User: The target is a Pseudomonas antitoxin Xre/MbcA/ParS-like toxin-binding domain-containing protein.

Target sequence: MKTDIWVTVNLPPPGIQFHDVVRRRMPFPSFRFLVEMLCIDEDLLGKRMGISSELLSNATTVGFFPLWESRRLYGLIVALQACCELFEGDVQAARAFLRSPLRCFNSKPPLEMLITEEGASAVIDLIGKLEHGVLT

Starting binder: MVKVLELYEEKLEEAFKKMLENGKFYELSIIIDEIIEKYVEDEEIIDEILKYMDKMYKAVMEGDEEEAKIGFEKLLEVIKKV

This is the structural model for those sequences.
């Protein structure tokens, strides 16, 4: 019934010890699980998240991403989790939503908004409004 | 005794120059990751460092070189606290 994106990408979910998340680097295998789940080309997802081909090659060899890129990838997981909850576990619907241009984002898809903290907050806020309706 | 910024300043400046010239954050990101791993225990300082990395990224993608330079100077000020 409930899709857990953190389990799907083989990561420990955010826990009670929240400070450990600040230093947590994204393992490269978890990025590959994201690529498979989103049904997107690996280099294209990297480009959309501001991750160069050089850094992807380095992460393949080293086994994990540097912290700054890891933060953006964790933001994608948070957004995807919220989308899956909005669509009641329908990953295809969540994926389609993230790729669909929206007028409120100047015809940018939500996925492109996730590159920055401001854009990620806007996506999460929109999902929250959609999930609970427009409450005034 | 030795300040972290003195150890890394030349590397940081060279990486910032490459970021401005071709938009590539790879080298800067690797240097910052090393500094955080070796010298930074305070999680608020980590968040502040990464915040200015975000600001520089946004500025470079928007073509705002002056804002990128401001972000870099703020980043250096945070590293001085280490």
């Amino acid at each position: 019934m409930k899709t857990d994106i953190w389990v799907t990408v083989n990561l420990p979910p955010p826990g009670i010890q929240f400070h450990d998340v600040v230093r947590r680097r994204m393992p490269f295998p978890s990025f590959r699980f994201l690529v498979e789940m989103l049904c997107i080309d690996e280099d294209l997802l990297g480009k959309r998240m501001g991750i160069s081909s050089e850094l992807l090659s380095n992460a393949t060899t080293v086994g994990f991403f540097p912290l700054w890129e890891s933060r953006r990838l964790y933001g994608l997981i948070v957004a995807l989790q919220a989308c899956c909850e909005l669509f009641e576990g329908d990953v295809q619907a969540a994926r389609a939503f993230l790729r669909s241009p929206l007028r409120c984002f100047n015809s940018k898809p939500p996925l492109e908004m996730l590159i920055t903290e401001e854009g990620a907050s806007a996506v999460i806020d929109l999902i929250g409004k959609l999930e609970h309706g427009v409450l005034t | 005794m030795v300040k972290v910024l003195e150890l890394y300043e030349e590397k940081l400046e060279e990486a910032f120059k490459k970021m401005l010239e071709n938009g590539k954050f790879y080298e800067l990101s690797i240097i910052i990751d090393e500094i955080i791993e070796k010298y930074v225990e305070d999680e608020e300082i980590i968040d502040e460092i990464l915040k200015y990395m975000d600001k520089m990224y946004k500025a470079v993608m928007e073509g705002d070189e002056e804002e990128a330079k401001i972000g870099f100077e703020k980043l250096l000020e945070v590293i001085k606290k280490v």

All structures and binding outcomes here are computed by a model, not measured.

The first design is F25W/E37D. Binder F25 rests against target W68, and binder E37 forms a salt bridge with target R25. Is the prediction better, worse or a tie?

Model: A tie, so the starting binder remains the parent sequence. W25 still meets target W68, and D37 keeps the salt bridge. The larger ring and shorter acid apparently do the same jobs.

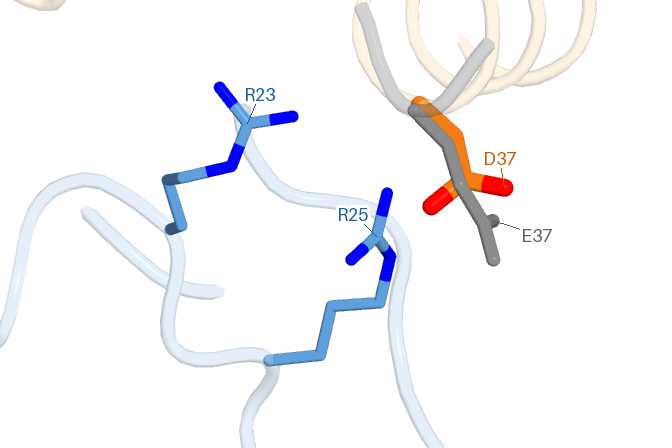
E37D near target R23 and R25, with the old side chain gray, the new one orange and target residues blue. The close-ups each come from a single predicted structure, whose polar contacts are dashed; the discussion ignores those that don't recur across predictions.

User: In Y26F/D47E, binder Y26 lies against target L55 and N58, hydrogen-bonding to the latter, while binder D47 pairs with target R71. Does predicted binding go up, down or stay flat?

Model: Far down. The model cannot place this binder reliably. Removing the tyrosine hydroxyl or lengthening the acid could be responsible, but the two cannot be separated.

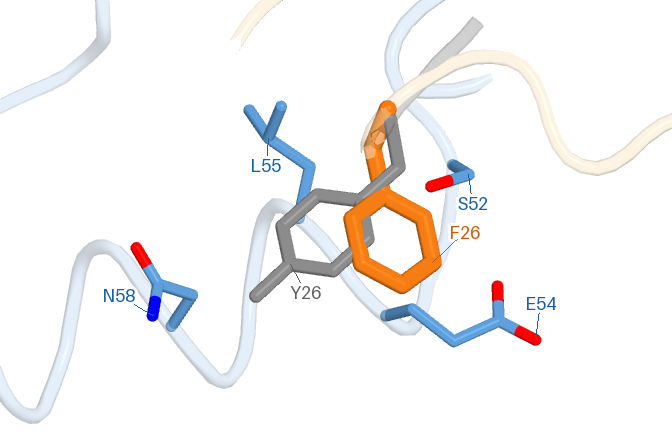
Y26F overlaid on the parent pose, beside target S52, E54, L55 and N58.

User: Evaluate F25S/K51D. Binder F25 touches target W68, and K51 has no consistent partner. Is it a better, worse or equivalent binder in the model?

Model: A better predicted binder, and it becomes the parent sequence. S25 still touches target W68. Binder D51 and D54 gain salt bridges to target R71, though binder K58 loses its pairing with target E118. Replacing a positive charge with a negative one beside an arginine plausibly helps, but the serine may contribute too.

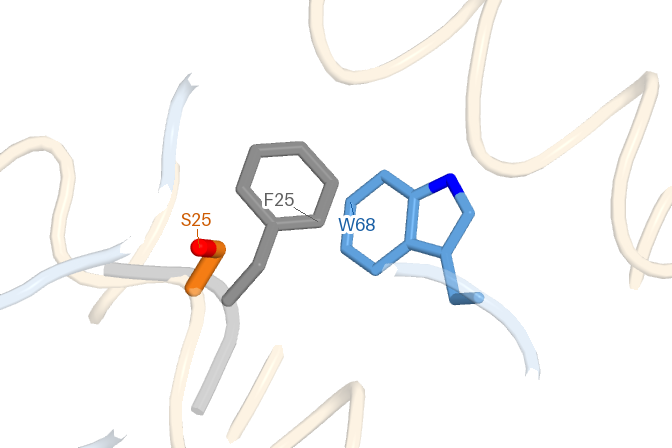
F25S beside target W68.

User: Binder S29 touches target W68 and hydrogen-bonds to E69, while binder Y57 contacts target G50, W68 and I115. True or false: S29P/Y57N is predicted to bind less tightly than the parent sequence.

Model: True, it is expected to bind less tightly. P29 sits against target P66 and E69 without the hydrogen bond, and N57 keeps only target W68. Proline lacks a hydroxyl and can distort a helix, making it a plausible culprit.

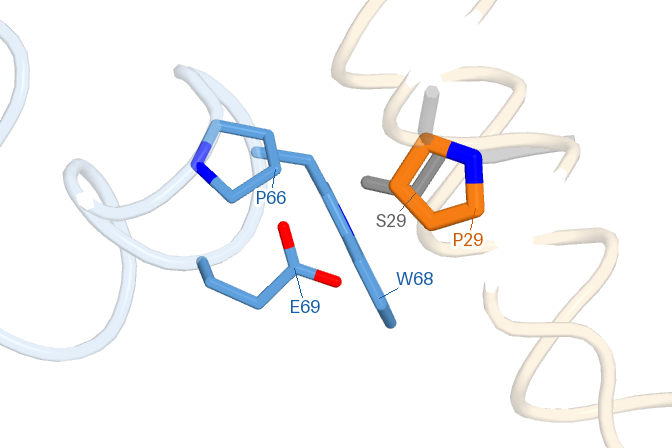
S29P with target P66, W68 and E69.

User: Binder M19 grazes target W68, and S29 hydrogen-bonds to target E69. Does M19Q/S29E lose or gain predicted affinity?

Model: It loses a great deal, with no dependable pose predicted. A glutamate facing target E69 would probably be repelled, although M19Q may also matter.

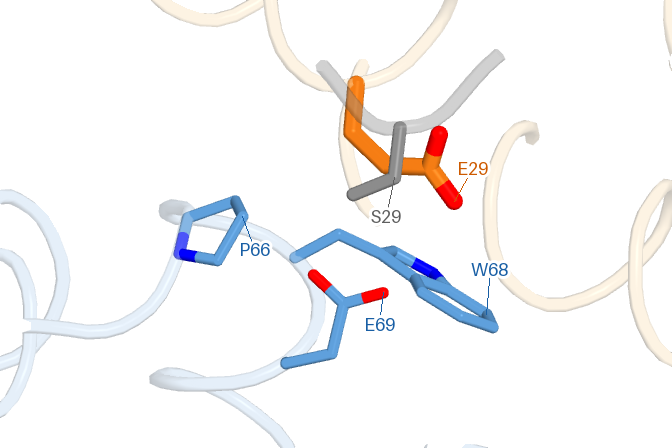
S29E with target P66, W68 and E69.

User: Binder Y26 lies along target E54, L55 and N58, binder E43 touches target V22, and binder Y57 meets target G50, W68 and I115. Briefly: Y26L/E43D/Y57N and predicted binding?

Model: It improves, and this becomes the parent sequence, retaining F25S/K51D. L26 keeps those neighbors and adds a backbone hydrogen bond to target E54. D43 gains a salt bridge to target R23, and N57 bonds to the backbone of target G50. Binder S25 now hydrogen-bonds to target S52 and E54.

The smaller side chains may let polar groups approach more closely, though no single mutation can be credited. Y57N's presence here also points toward proline as the earlier problem.

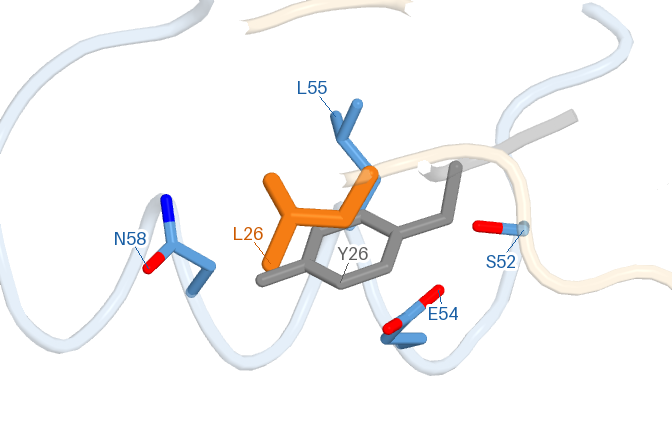
Y26L among target S52, E54, L55 and N58.

User: Next is D33N/E41I/D54E. Binder D33 pairs with target R25 and contacts P66 and L67. Binder E41's backbone bonds to target R23. Binder D54 pairs with target R71 and R72 and contacts W68 and T116. Which tag fits the prediction: better, worse or tie?

Model: Worse, by a wide margin. N33 keeps target L67 but loses its salt bridge, and I41 has no lasting contact. Binder E54 still bonds to target W68 but reaches the backbone of E117 instead of the arginines. Both charge and side-chain length seem to matter.

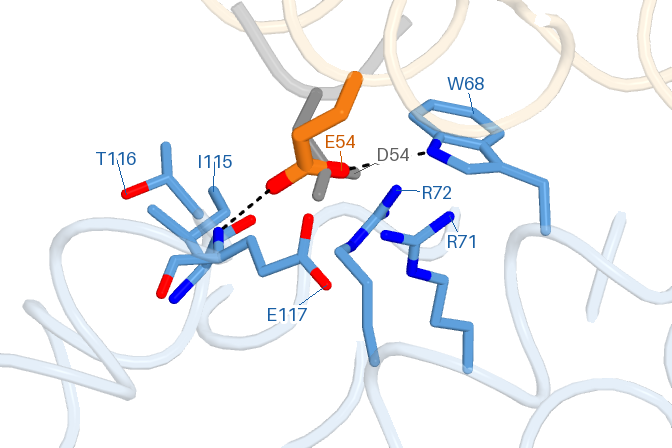
D54E with target W68, R71, R72, I115, T116 and E117.

User: For K24S/I46V, binder K24 leans on target E54, and binder I46 on target V22 and R23. Is modelled binding up, down or flat?

Model: Down. S24 hydrogen-bonds to target E54, but binder S25 loses its bonds to target S52 and E54. V46 touches only target V22. Either shortened side chain could loosen the fit.

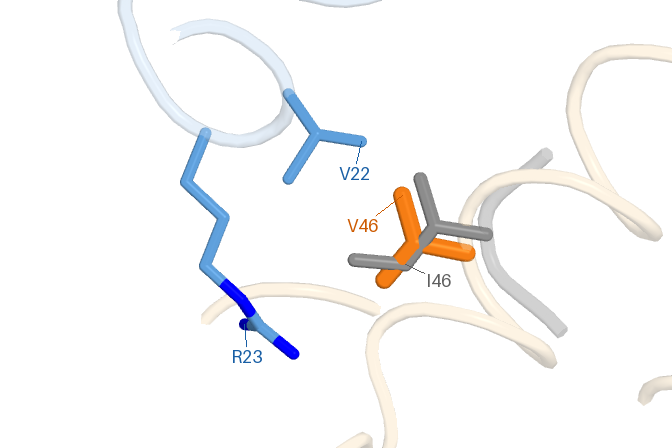
I46V beside target V22 and R23.

User: Binder S29 bonds to target E69, binder L50 sits against target W68 and R71, and binder M61 against target G50 and I115. Is S29Y/L50Y/M61W predicted to be a better, worse or equivalent binder?

Model: A much worse binder in the model, which finds no trustworthy arrangement. Bulky rings at these close contacts probably crowd the interface.

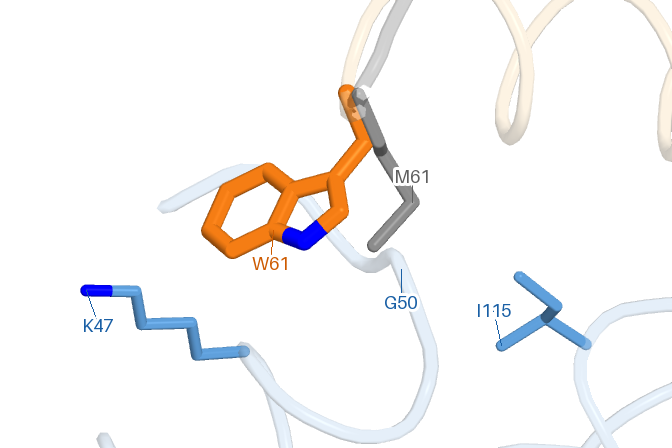
M61W overlaid on the parent pose, near target K47, G50 and I115.

User: Binder E44 has no regular target contact, and I46 touches target V22 and R23. True or false: E44D/I46V has weaker predicted binding than the parent sequence.

Model: False; predicted binding is roughly equal, and the parent sequence stays. D44 remains unengaged, and V46 again touches only target V22. Valine seems tolerable, which suggests K24S drove the drop in K24S/I46V.

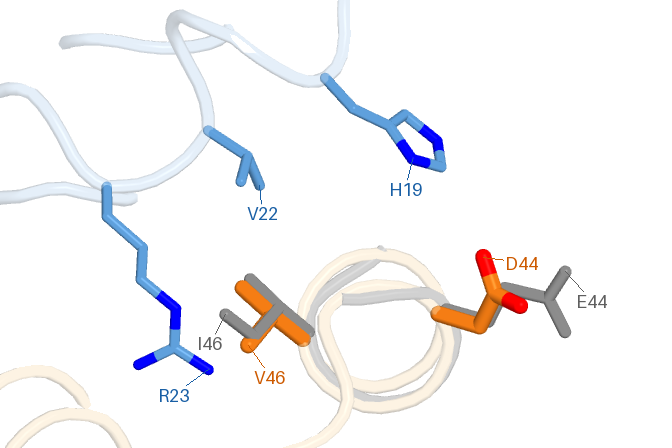
I46V and E44D with target H19, V22 and R23.

User: Binder I46 touches target V22 and R23, binder D47 pairs with target R71, and binder D54 with target R71 and R72. Is I46V/D47E/D54S expected to lose or gain affinity?

Model: It loses predicted affinity. V46 and E47 both touch target V22, with E47 abandoning R71. S54 hydrogen-bonds to target W68 and R71 but cannot form salt bridges. Since I46V appears tolerated, the lost charge pairs are the likelier cause.

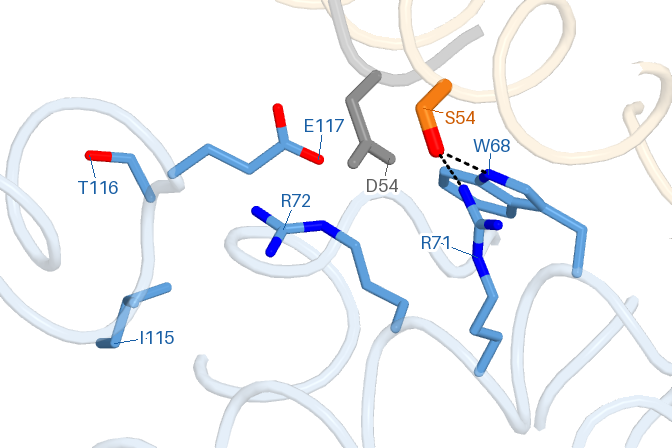
D54S with target W68, R71, R72, I115, T116 and E117.

User: Binder L26 contacts target E54, L55 and N58, and binder D51 pairs with target R71. Binder K58 touches target I115 and T116, near the like-charged K108. In short, what does L26I/D51E/K58R do to computed binding?

Model: It impairs it severely. I26 keeps its neighbors but loses the backbone bond to target E54, and E51 only brushes target R71. R58 gains a salt bridge to target E118, apparently too little to offset the altered branching and longer acid.

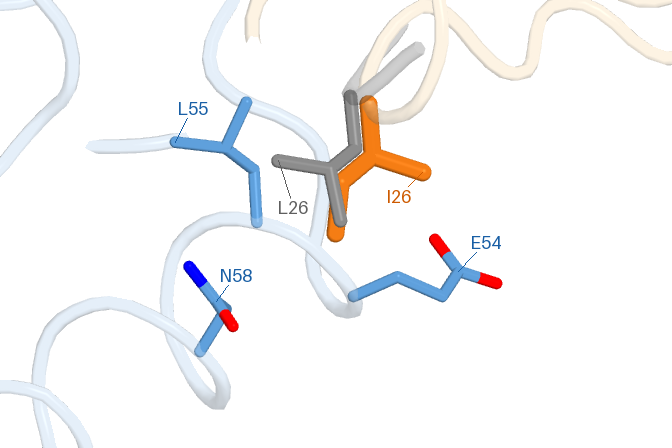
L26I beside target E54, L55 and N58.

User: Binder D54 bonds to target W68 and pairs with R71 and R72, while binder M61 touches target G50 and I115. Tag the prediction for D54N/M61L as better, worse or tie.

Model: Worse. N54 keeps only the bond to target W68, and L61 only target I115. Binder D47, L50 and D51 also lose bonds to target R71. Asparagine has aspartate's shape without its charge, so that charge may organize this patch, though M61L could share responsibility.

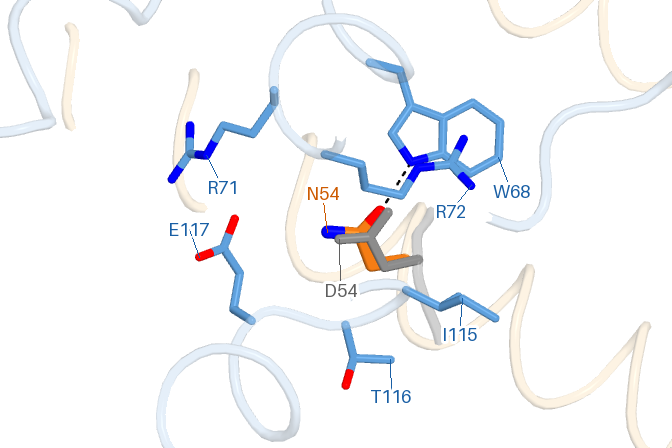
D54N with target W68, R71, R72, I115, T116 and E117.

User: Binder S29 bonds to target E69, binder D33 pairs with target R25, and binder L50 rests on target W68 and R71. Does S29N/D33Y/L50D send predicted binding up, down or leave it flat?

Model: Sharply down, and no credible pose emerges. Tyrosine cannot replace the salt bridge, aspartate puts a charge where leucine met the tryptophan, and asparagine may be too large. Any of these could contribute.

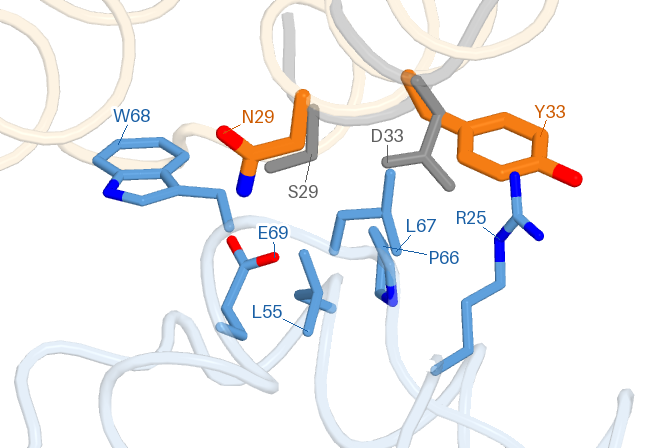
D33Y and S29N overlaid on the parent pose, with target R25, L55, P66, L67, W68 and E69.

User: Binder E41's backbone bonds to target R23, binder L50 contacts target W68 and R71, and binder M61 meets target G50 and I115. How does the model rate E41V/L50I/M61Y: better, worse or equivalent?

Model: A worse predicted binder. V41 keeps the backbone bond, and Y61 trades target G50 for a hydrogen bond to E112. I50 retains its neighbors but loses its backbone bond to target R71, while binder D51 and D54 lose their salt bridges to that arginine. Isoleucine's branch near the backbone may displace it.

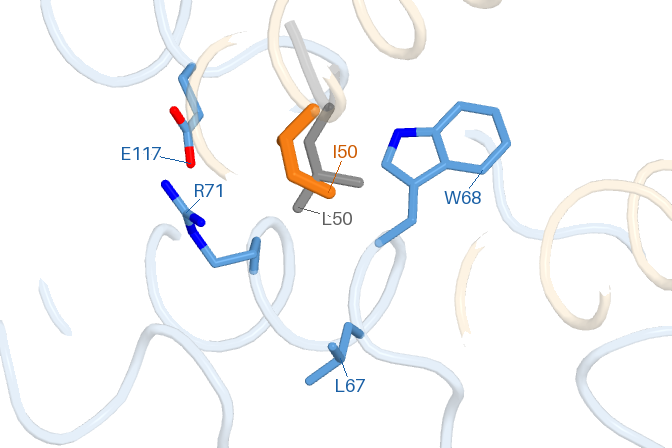
L50I with target L67, W68, R71 and E117.

User: Binder L26 contacts target E54, L55 and N58, binder E41 bonds to target R23, and binder L50 meets target W68 and R71. True or false: L26Y/E41D/L50T should bind less tightly in the model.

Model: True, far less tightly by prediction. D41 keeps its backbone bond, but Y26 and T50 lose theirs, and Y26 leaves target N58. The starting binder also has Y26, so the small, polar threonine may explain much of this drop.

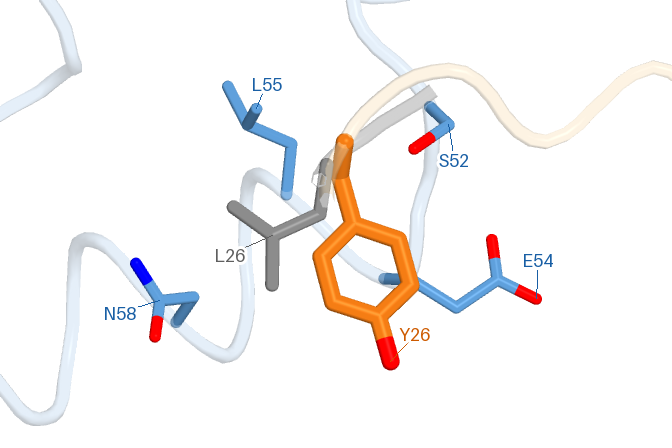
L26Y among target S52, E54, L55 and N58.

User: Binder L26 lies along target E54, L55 and N58, and binder L50 against target W68 and R71. Does L26V/L50V lose or gain predicted affinity?

Model: It loses heavily in the prediction. V26 retains only target L55, and V50 only target R71. Binder D51's salt bridge also disappears. Valine is probably too short to fill one or both sites.

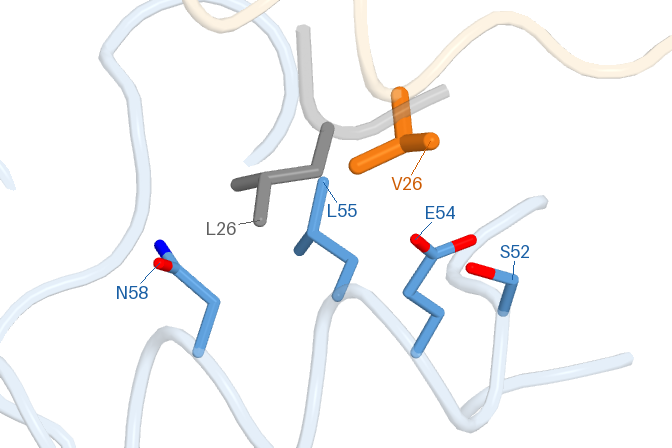
L26V among target S52, E54, L55 and N58.

User: Which design is best overall?

Model: The best predicted binder carries F25S/Y26L/E43D/K51D/Y57N and has a confidently modelled interface.

Final sequence: MVKVLELYEEKLEEAFKKMLENGKSLELSIIIDEIIEKYVEDDEIIDEILDYMDKMNKAVMEGDEEEAKIGFEKLLEVIKKV

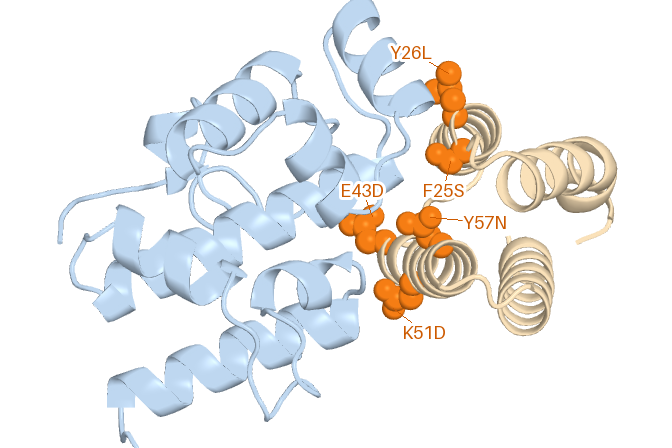
The final complex, with the target pale blue, the binder pale orange and side chains that differ from the start as orange spheres.

User: What does this target want from a binder?

Model: The predictions favor acids facing its arginines: binder D47, D51 and D54 around target R71 and R72, binder D33 and E37 at target R25, and binder D43 at target R23. Length seems important at binder positions 47, 51 and 54, where glutamates lose the salt bridges or appear in a design without a reliable pose. Position 37 accepts either acid.

They also favor binder L50 against target W68 and R71, binder L26 along target E54, L55 and N58, and binder M61 against target G50 and I115. Small polar binder residues supply hydrogen bonds: S25 to target S52, S29 to target E69, and N57 to target G50. Binder K24 seems worth keeping, while positions 44 and 46 tolerate conservative changes.

Most of these preferences are inferred from combined mutations. With that caveat, the predictions favor avoiding neutral replacements for binder D33 and D54, proline or larger residues at 29, and swaps of L26 or L50 for side chains that are shorter, bulkier or branched near the backbone.